User: The target is very short patch repair endonuclease from Alphaproteobacteria: MRSCRSELMSRVRSKDTKIEIAVRKLAHRLGYRFRTNVAKLPGKPDVVFPRFNTALFVHGCFWHGHSCEKGRLPKTNASFWAEKIETTKIRDRRNARELEDLGWRVFELWECQLKDEAQTIDFLKTILRR

The starting minibinder is: QSPREAQAEELMELLGMVFMIILNEAKDPKPAIAELRRLFRMVESEIRALMRKAKSPEELAELKKTLANAKGMFEDYVEKLSQ

Co-folded model of the target and the binder:
Amino acid sequence: MRSCRSELMSRVRSKDTKIEIAVRKLAHRLGYRFRTNVAKLPGKPDVVFPRFNTALFVHGCFWHGHSCEKGRLPKTNASFWAEKIETTKIRDRRNARELEDLGWRVFELWECQLKDEAQTIDFLKTILRR
Amino acid sequence: QSPREAQAEELMELLGMVFMIILNEAKDPKPAIAELRRLFRMVESEIRALMRKAKSPEELAELKKTLANAKGMFEDYVEKLSQ
């Protein structure tokens, strides 16, 4: 049926899609126009607000190494996970630098922050000021 | 690093990501542990298939190590859900 890799990857993508959609729904509800899948931008930001020249990344806490509880590394293979997470962080920083060099404002929103809708709304209003 | 070693390592990486998703979203530990076990056995089967294709004792040893690490990770997450 579905290969082992395919099933695991599908579960990961489904989670990423869920948190991205949650952010887009909030932005739409607040009346902000945005784009997704802007192919030419470094790192392919999850949400782009062209009127504000702003690129937003929505990060899963574990994979992008957030300091919250969801970002904790497993005890088993801690060095393996630390290396993989560090590689991701380096890539995230590089993508942000490249976007900033192109004149974009770059922000990150973490999965754990999405649980508090009021805080997420305040975050969006703060970064989307002219 | 051989292609089989890289494939096994990727499977362990993906397994860990999915384990973390399950741990963070679980409401009831029993169904969550059952799902962890199913996923671990699926990855275990794939790594054992790679072990049968190993082209050197060194490659086989690395694949065995990756399998052991995946099993340890599974056991750690089961323990965490059981508390």

Model: All structures and binding effects here are computational predictions, with no experimental measurements behind them.

User: With the starting design as the baseline, does Leu11Tyr + Met42Glu make it a weaker binder?

Model: No, predicted binding is about the same. On binder helix 1, Tyr11 rests against target Cys4 and Arg5, as leucine does. On helix 2, Glu42 gives up methionine's packing against target Cys4, Glu7 and Leu8 and brings a like charge near Glu7. Binder Glu46 replaces Val43 against target Cys4. This patch seems tolerant, but neither substitution is kept.

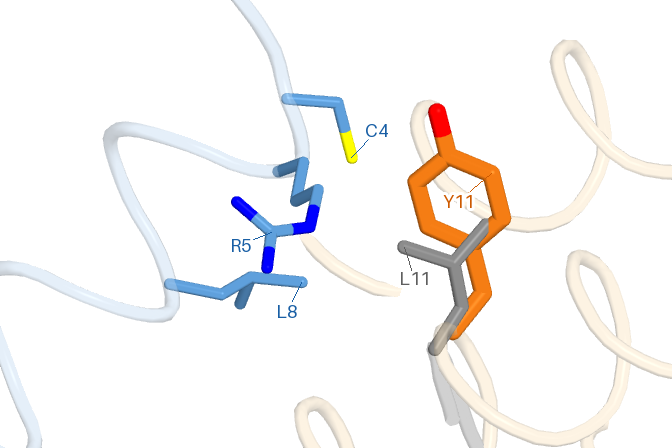
Leu11Tyr is shown with the old side chain gray, the new one orange, and target Cys4, Arg5 and Leu8 blue. Dashes in these pictures mark polar contacts in a single prediction; only those that persist from model to model count as bonds in the text.

User: Does Leu15Glu undermine what the baseline already does well?

Model: No, it is predicted to keep pace. Either side chain at this helix 1 position only grazes target Leu8, which may be why the added charge matters little. Leu15 stays.

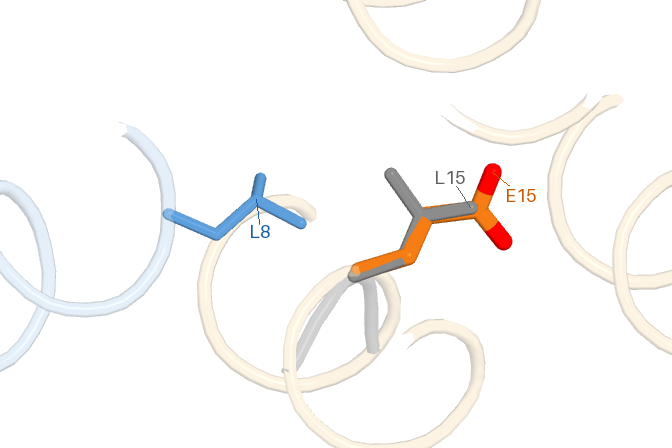
Leu15Glu is shown beside target Leu8.

User: Should Met42Ala be avoided?

Model: Not necessarily; it is neutral in the predictions. Alanine still touches target Cys4 but no longer reaches Glu7 or Leu8. Binder Glu46 gains contact with target Cys4, while binder Leu11 and Glu13 lose target Cys4 and Phe80, respectively. Methionine's bulk appears dispensable, though the baseline retains it.

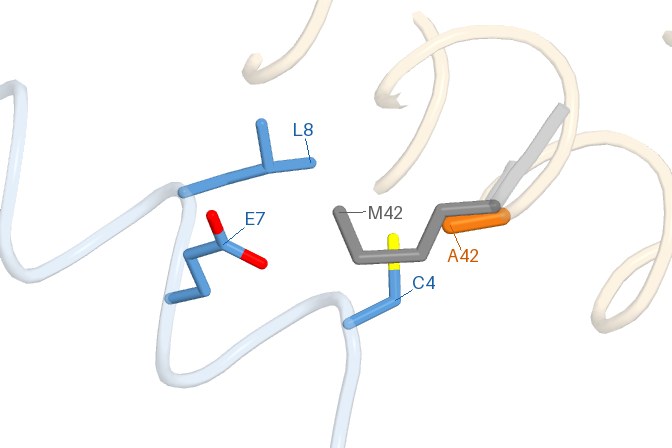
Met42Ala is shown with target Cys4, Glu7 and Leu8.

User: Does Asp76Glu improve complementarity at the interface?

Model: Yes, predicted binding improves. On binder helix 3, aspartate hydrogen-bonds to the backbone and side chain of Thr76, in a target loop. Glutamate keeps those bonds, adds one to the backbone of target Lys75, and lies against Pro74 and Lys75. Its extra methylene probably brings the carboxylate within reach of more of the loop. Glu76 joins the baseline.

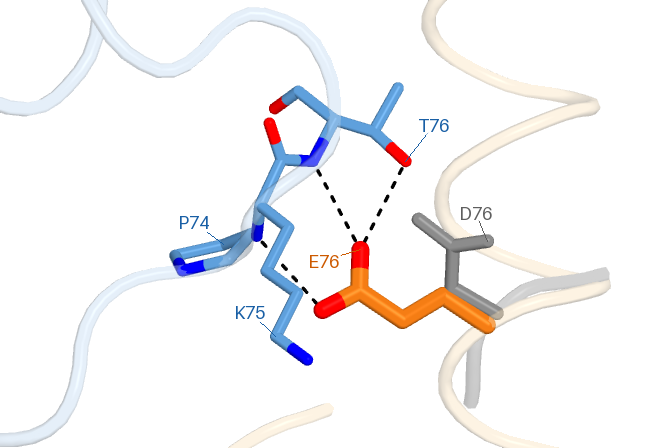
Asp76Glu is shown with target Pro74, Lys75 and Thr76.

User: If Ile21Met were the only difference from this baseline, would binding remain the same?

Model: Yes, it is expected to stay about level. Isoleucine on helix 1 contacts target Lys15, and methionine reaches Arg11 and Val12 as well. Binder Glu35 gains packing against target Arg11, while binder Glu13 loses target Trp81. The wider contact brings no clear benefit, so Ile21 stays.

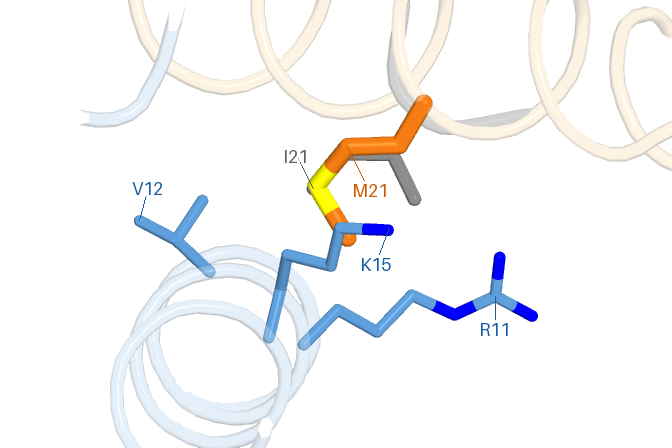
Ile21Met is shown with target Arg11, Val12 and Lys15.

User: Does Gly16Tyr make the design a weaker binder?

Model: Yes, it is predicted to be weaker. Glycine on helix 1 hardly meets target Trp81, whereas tyrosine presses against Phe62, Pro74 and Trp81. However, binder Met20 loses its contact with target Phe62. The large ring may crowd a spot where glycine lets the helix sit close. Gly16 is retained.

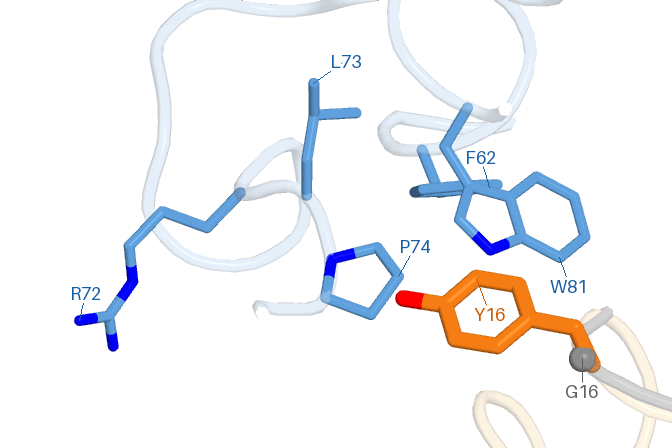
Gly16Tyr is shown with target Phe62, Arg72, Leu73, Pro74 and Trp81.

User: With Glu76 now in place, does Met42Ala undermine the baseline?

Model: No, modelled binding keeps pace. As in the earlier trial, alanine holds on to target Cys4 and lets go of Glu7 and Leu8. Binder Glu13 also loses target Trp81. Position 42 again looks permissive, and the baseline is unchanged.

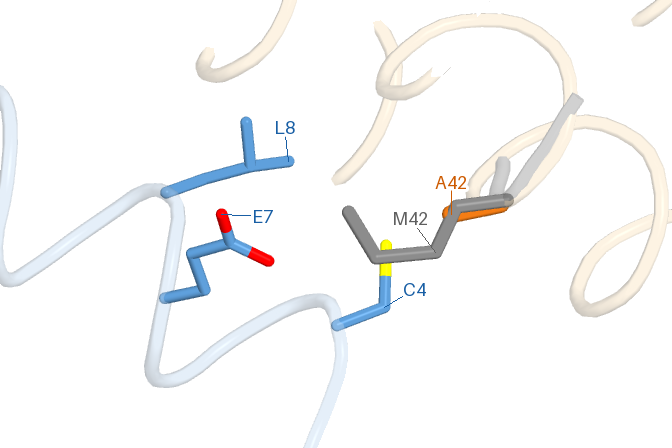
Met42Ala is shown near target Cys4, Glu7 and Leu8.

User: Should Leu14Tyr + Tyr77Ile be avoided?

Model: No, the pair boosts predicted binding. On helix 1, Tyr14 covers target Leu8 and Met9, as leucine does. On helix 3, Ile77 gives up tyrosine's contact with target Pro74 and finds no lasting partner on the target. Binder Leu15 now settles against target Leu8, and binder Glu25 against target Lys15, though near the like charge of target Glu111. The ring at 14 may cover its hydrophobic patch better, or the smaller residue at 77 may ease the fit; this trial cannot separate them. Both enter the baseline.

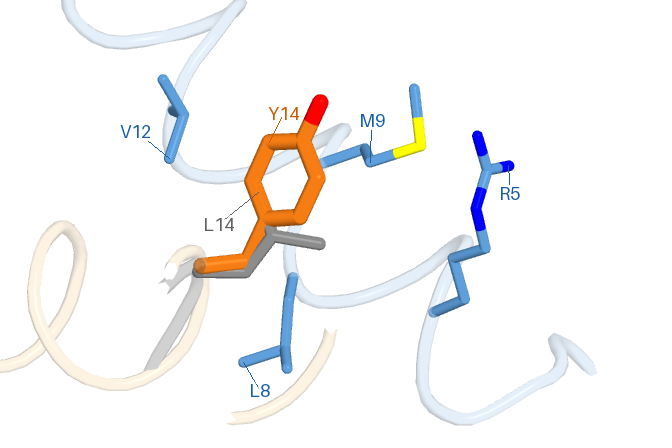
Leu14Tyr is shown with target Arg5, Leu8, Met9 and Val12.

User: Does Arg38Lys + Met73Asp improve the fit to the target?

Model: No, predicted binding is far worse. In the baseline, Arg38 on helix 2 forms a salt bridge with target Glu7, and Met73 on helix 3 lies against target Thr76 and Trp81. The variant cannot be placed reliably on the target, so its contacts are unknown. Lysine preserves the charge, whereas burying aspartate beside tryptophan would probably be costly. That makes Met73Asp the likelier cause, but it is not tested alone. Neither is kept.

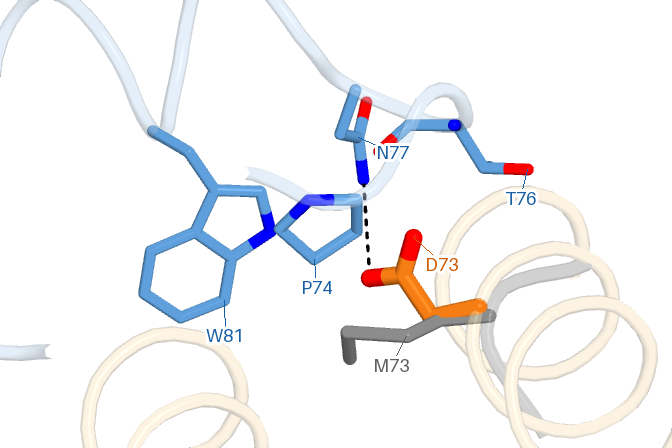
Met73Asp is shown with target Pro74, Thr76, Asn77 and Trp81.

User: If Val43Ala were the only change, would binding remain the same?

Model: Yes, computed binding is about the same. Valine on helix 2 sits against target Cys4, which alanine only brushes. Binder Met42 loses target Glu7 and Leu8, while binder Leu39 picks up target Leu8 and binder Met73 picks up target Pro74. These shifts may offset one another. Val43 stays.

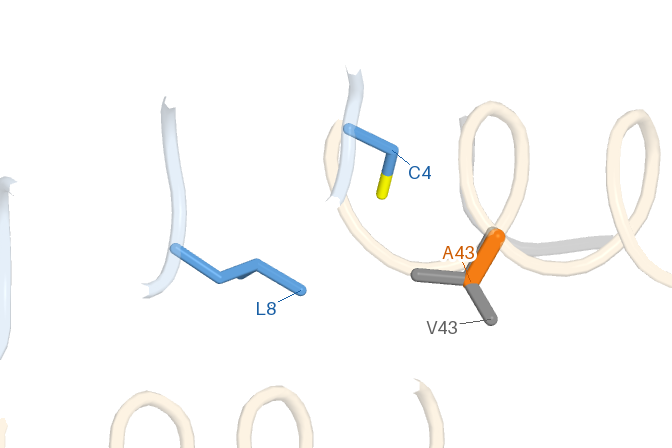
Val43Ala is shown with target Cys4 and Leu8.

User: Does Glu13Met weaken the binder?

Model: No, it is predicted to strengthen binding. Glutamate on helix 1 lies along target Lys84 and forms a salt bridge with it. Methionine gives up the bridge but nestles among target Trp63, Phe80, Trp81 and Lys84. Binder Met17 also gains target Trp81, and binder Ile21 gains target Val12. A flexible, nonpolar side chain seems to suit this aromatic cluster better than a charge does. Met13 joins the baseline.

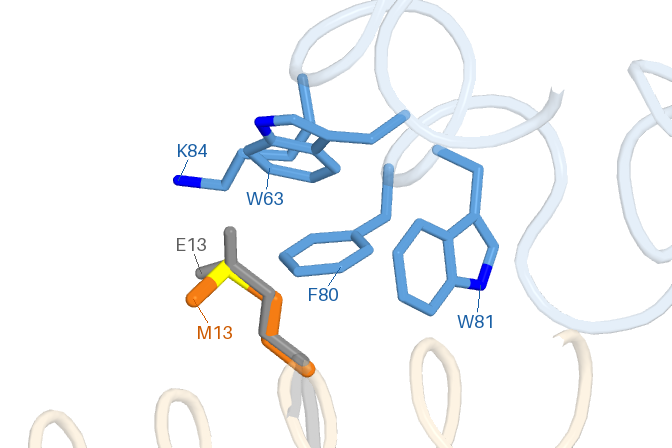
Glu13Met is shown with target Trp63, Phe80, Trp81 and Lys84.

User: Does Glu35Asp + Gly72Ala undermine what this baseline does well?

Model: No, it keeps pace in the predictions. On helix 2, Asp35 preserves the salt bridge to target Arg11 and is no longer close to the like charge of target Glu7. On helix 3, Ala72 loses glycine's backbone hydrogen bond to target Thr76. A small gain and loss may cancel, or both may be unimportant. Neither substitution is carried forward.

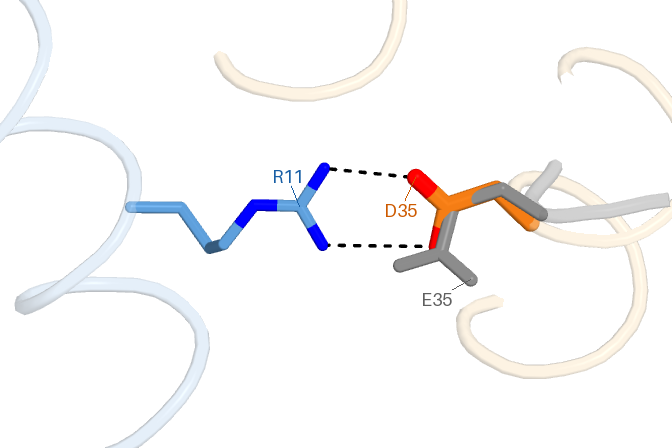
Glu35Asp is shown beside target Arg11.

User: Should Glu76Tyr be avoided?

Model: Yes, predicted binding drops sharply. Tyrosine lies against target Pro74, Lys75 and Thr76 but makes none of glutamate's hydrogen bonds. Binder Met13 loses target Phe80 and Lys84, and binder Ile21 loses target Val12. A new salt bridge from binder Glu9 to target Lys84 and a backbone hydrogen bond from binder Asn69 to target Asn77 do not compensate. The loop appears to need a well-placed hydrogen-bond acceptor, and Glu76 stays.

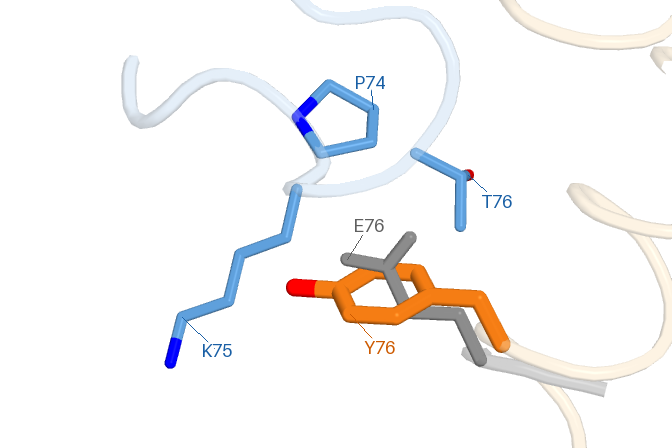
Glu76Tyr is shown with target Pro74, Lys75 and Thr76.

User: Does Leu11Ile improve complementarity?

Model: No, modelled binding is essentially unchanged. Isoleucine keeps leucine's contact with target Cys4 and loses the one with Arg5, suggesting that the latter contributes little. Leu11 remains.

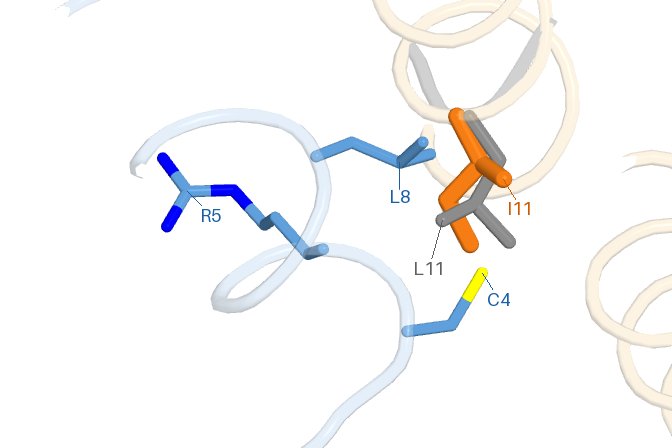
Leu11Ile is shown with target Cys4, Arg5 and Leu8.

User: If Glu76Asp were the only difference from the baseline, would binding remain the same?

Model: No, it is predicted to decrease. Of glutamate's contacts, aspartate retains only the hydrogen bond to the backbone of target Thr76, and binder Met13 loses target Lys84. Since the charge is identical, reach is the likely difference, in agreement with the earlier Asp76Glu trial. Glu76 is kept.

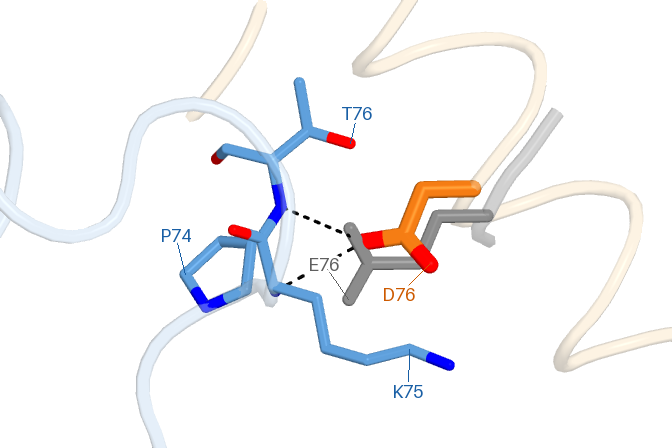
Glu76Asp is shown with target Pro74, Lys75 and Thr76.

User: Does Glu76Met make the design a weaker binder?

Model: Yes, it is predicted to be far weaker. Methionine touches target Pro74 and Thr76 without hydrogen-bonding to the loop. Binder Gly72 loses its bond to target Thr76, and binder Met13 and Ile21 lose target Lys84 and Val12, respectively. Binder Glu9 and Asn69 gain the same contacts as with Glu76Tyr. Length without the carboxylate appears insufficient, so the baseline stands.

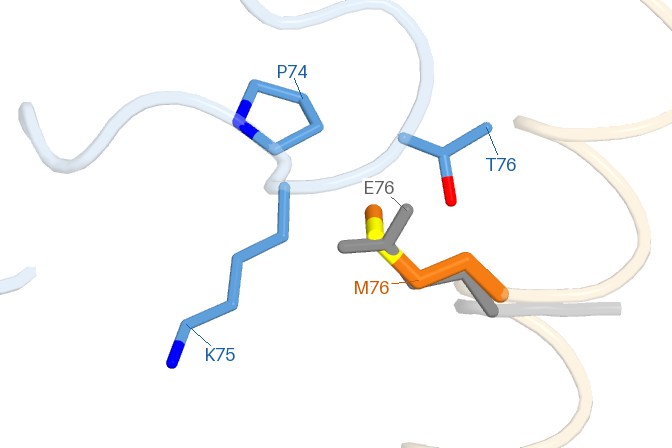
Glu76Met is shown with target Pro74, Lys75 and Thr76.

User: Which design is best overall?

Model: The one carrying Glu13Met + Leu14Tyr + Asp76Glu + Tyr77Ile, which has a confidently modelled interface and is predicted to bind far better than the start: QSPREAQAEELMMYLGMVFMIILNEAKDPKPAIAELRRLFRMVESEIRALMRKAKSPEELAELKKTLANAKGMFEEIVEKLSQ

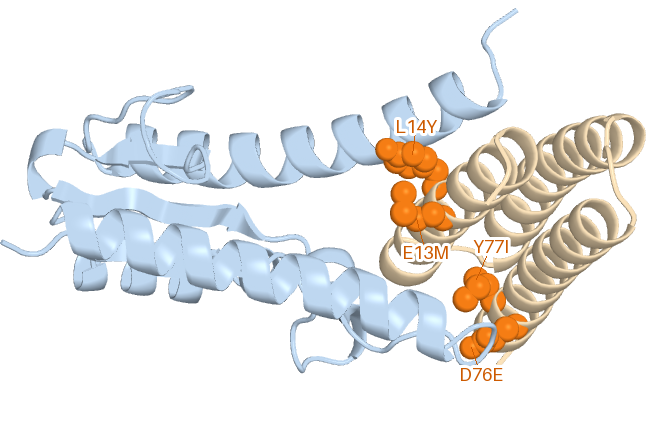
The final complex is shown with the target pale blue, the binder pale orange, and the side chains that differ from the start as orange spheres.

User: What does this target want from a binder?

Model: The predictions favor glutamate at binder position 76, long enough to hydrogen-bond to target Lys75 and Thr76, and nonpolar methionine at 13, against target Trp63, Phe80 and Trp81. They also favor binder Tyr14, over target Leu8 and Met9, together with binder Ile77, though only as a pair. Binder positions 11, 15, 21, 35, 42, 43 and 72 tolerate the substitutions tried, without clear gain.

They argue against a shorter acid or an uncharged, bulky residue at 76, a large ring at 16, and Arg38Lys + Met73Asp, probably because position 73 needs to stay nonpolar beside target Trp81. Overall, they favor nonpolar packing on the aromatic cluster, without crowding it, and a carboxylate that reaches the neighboring loop.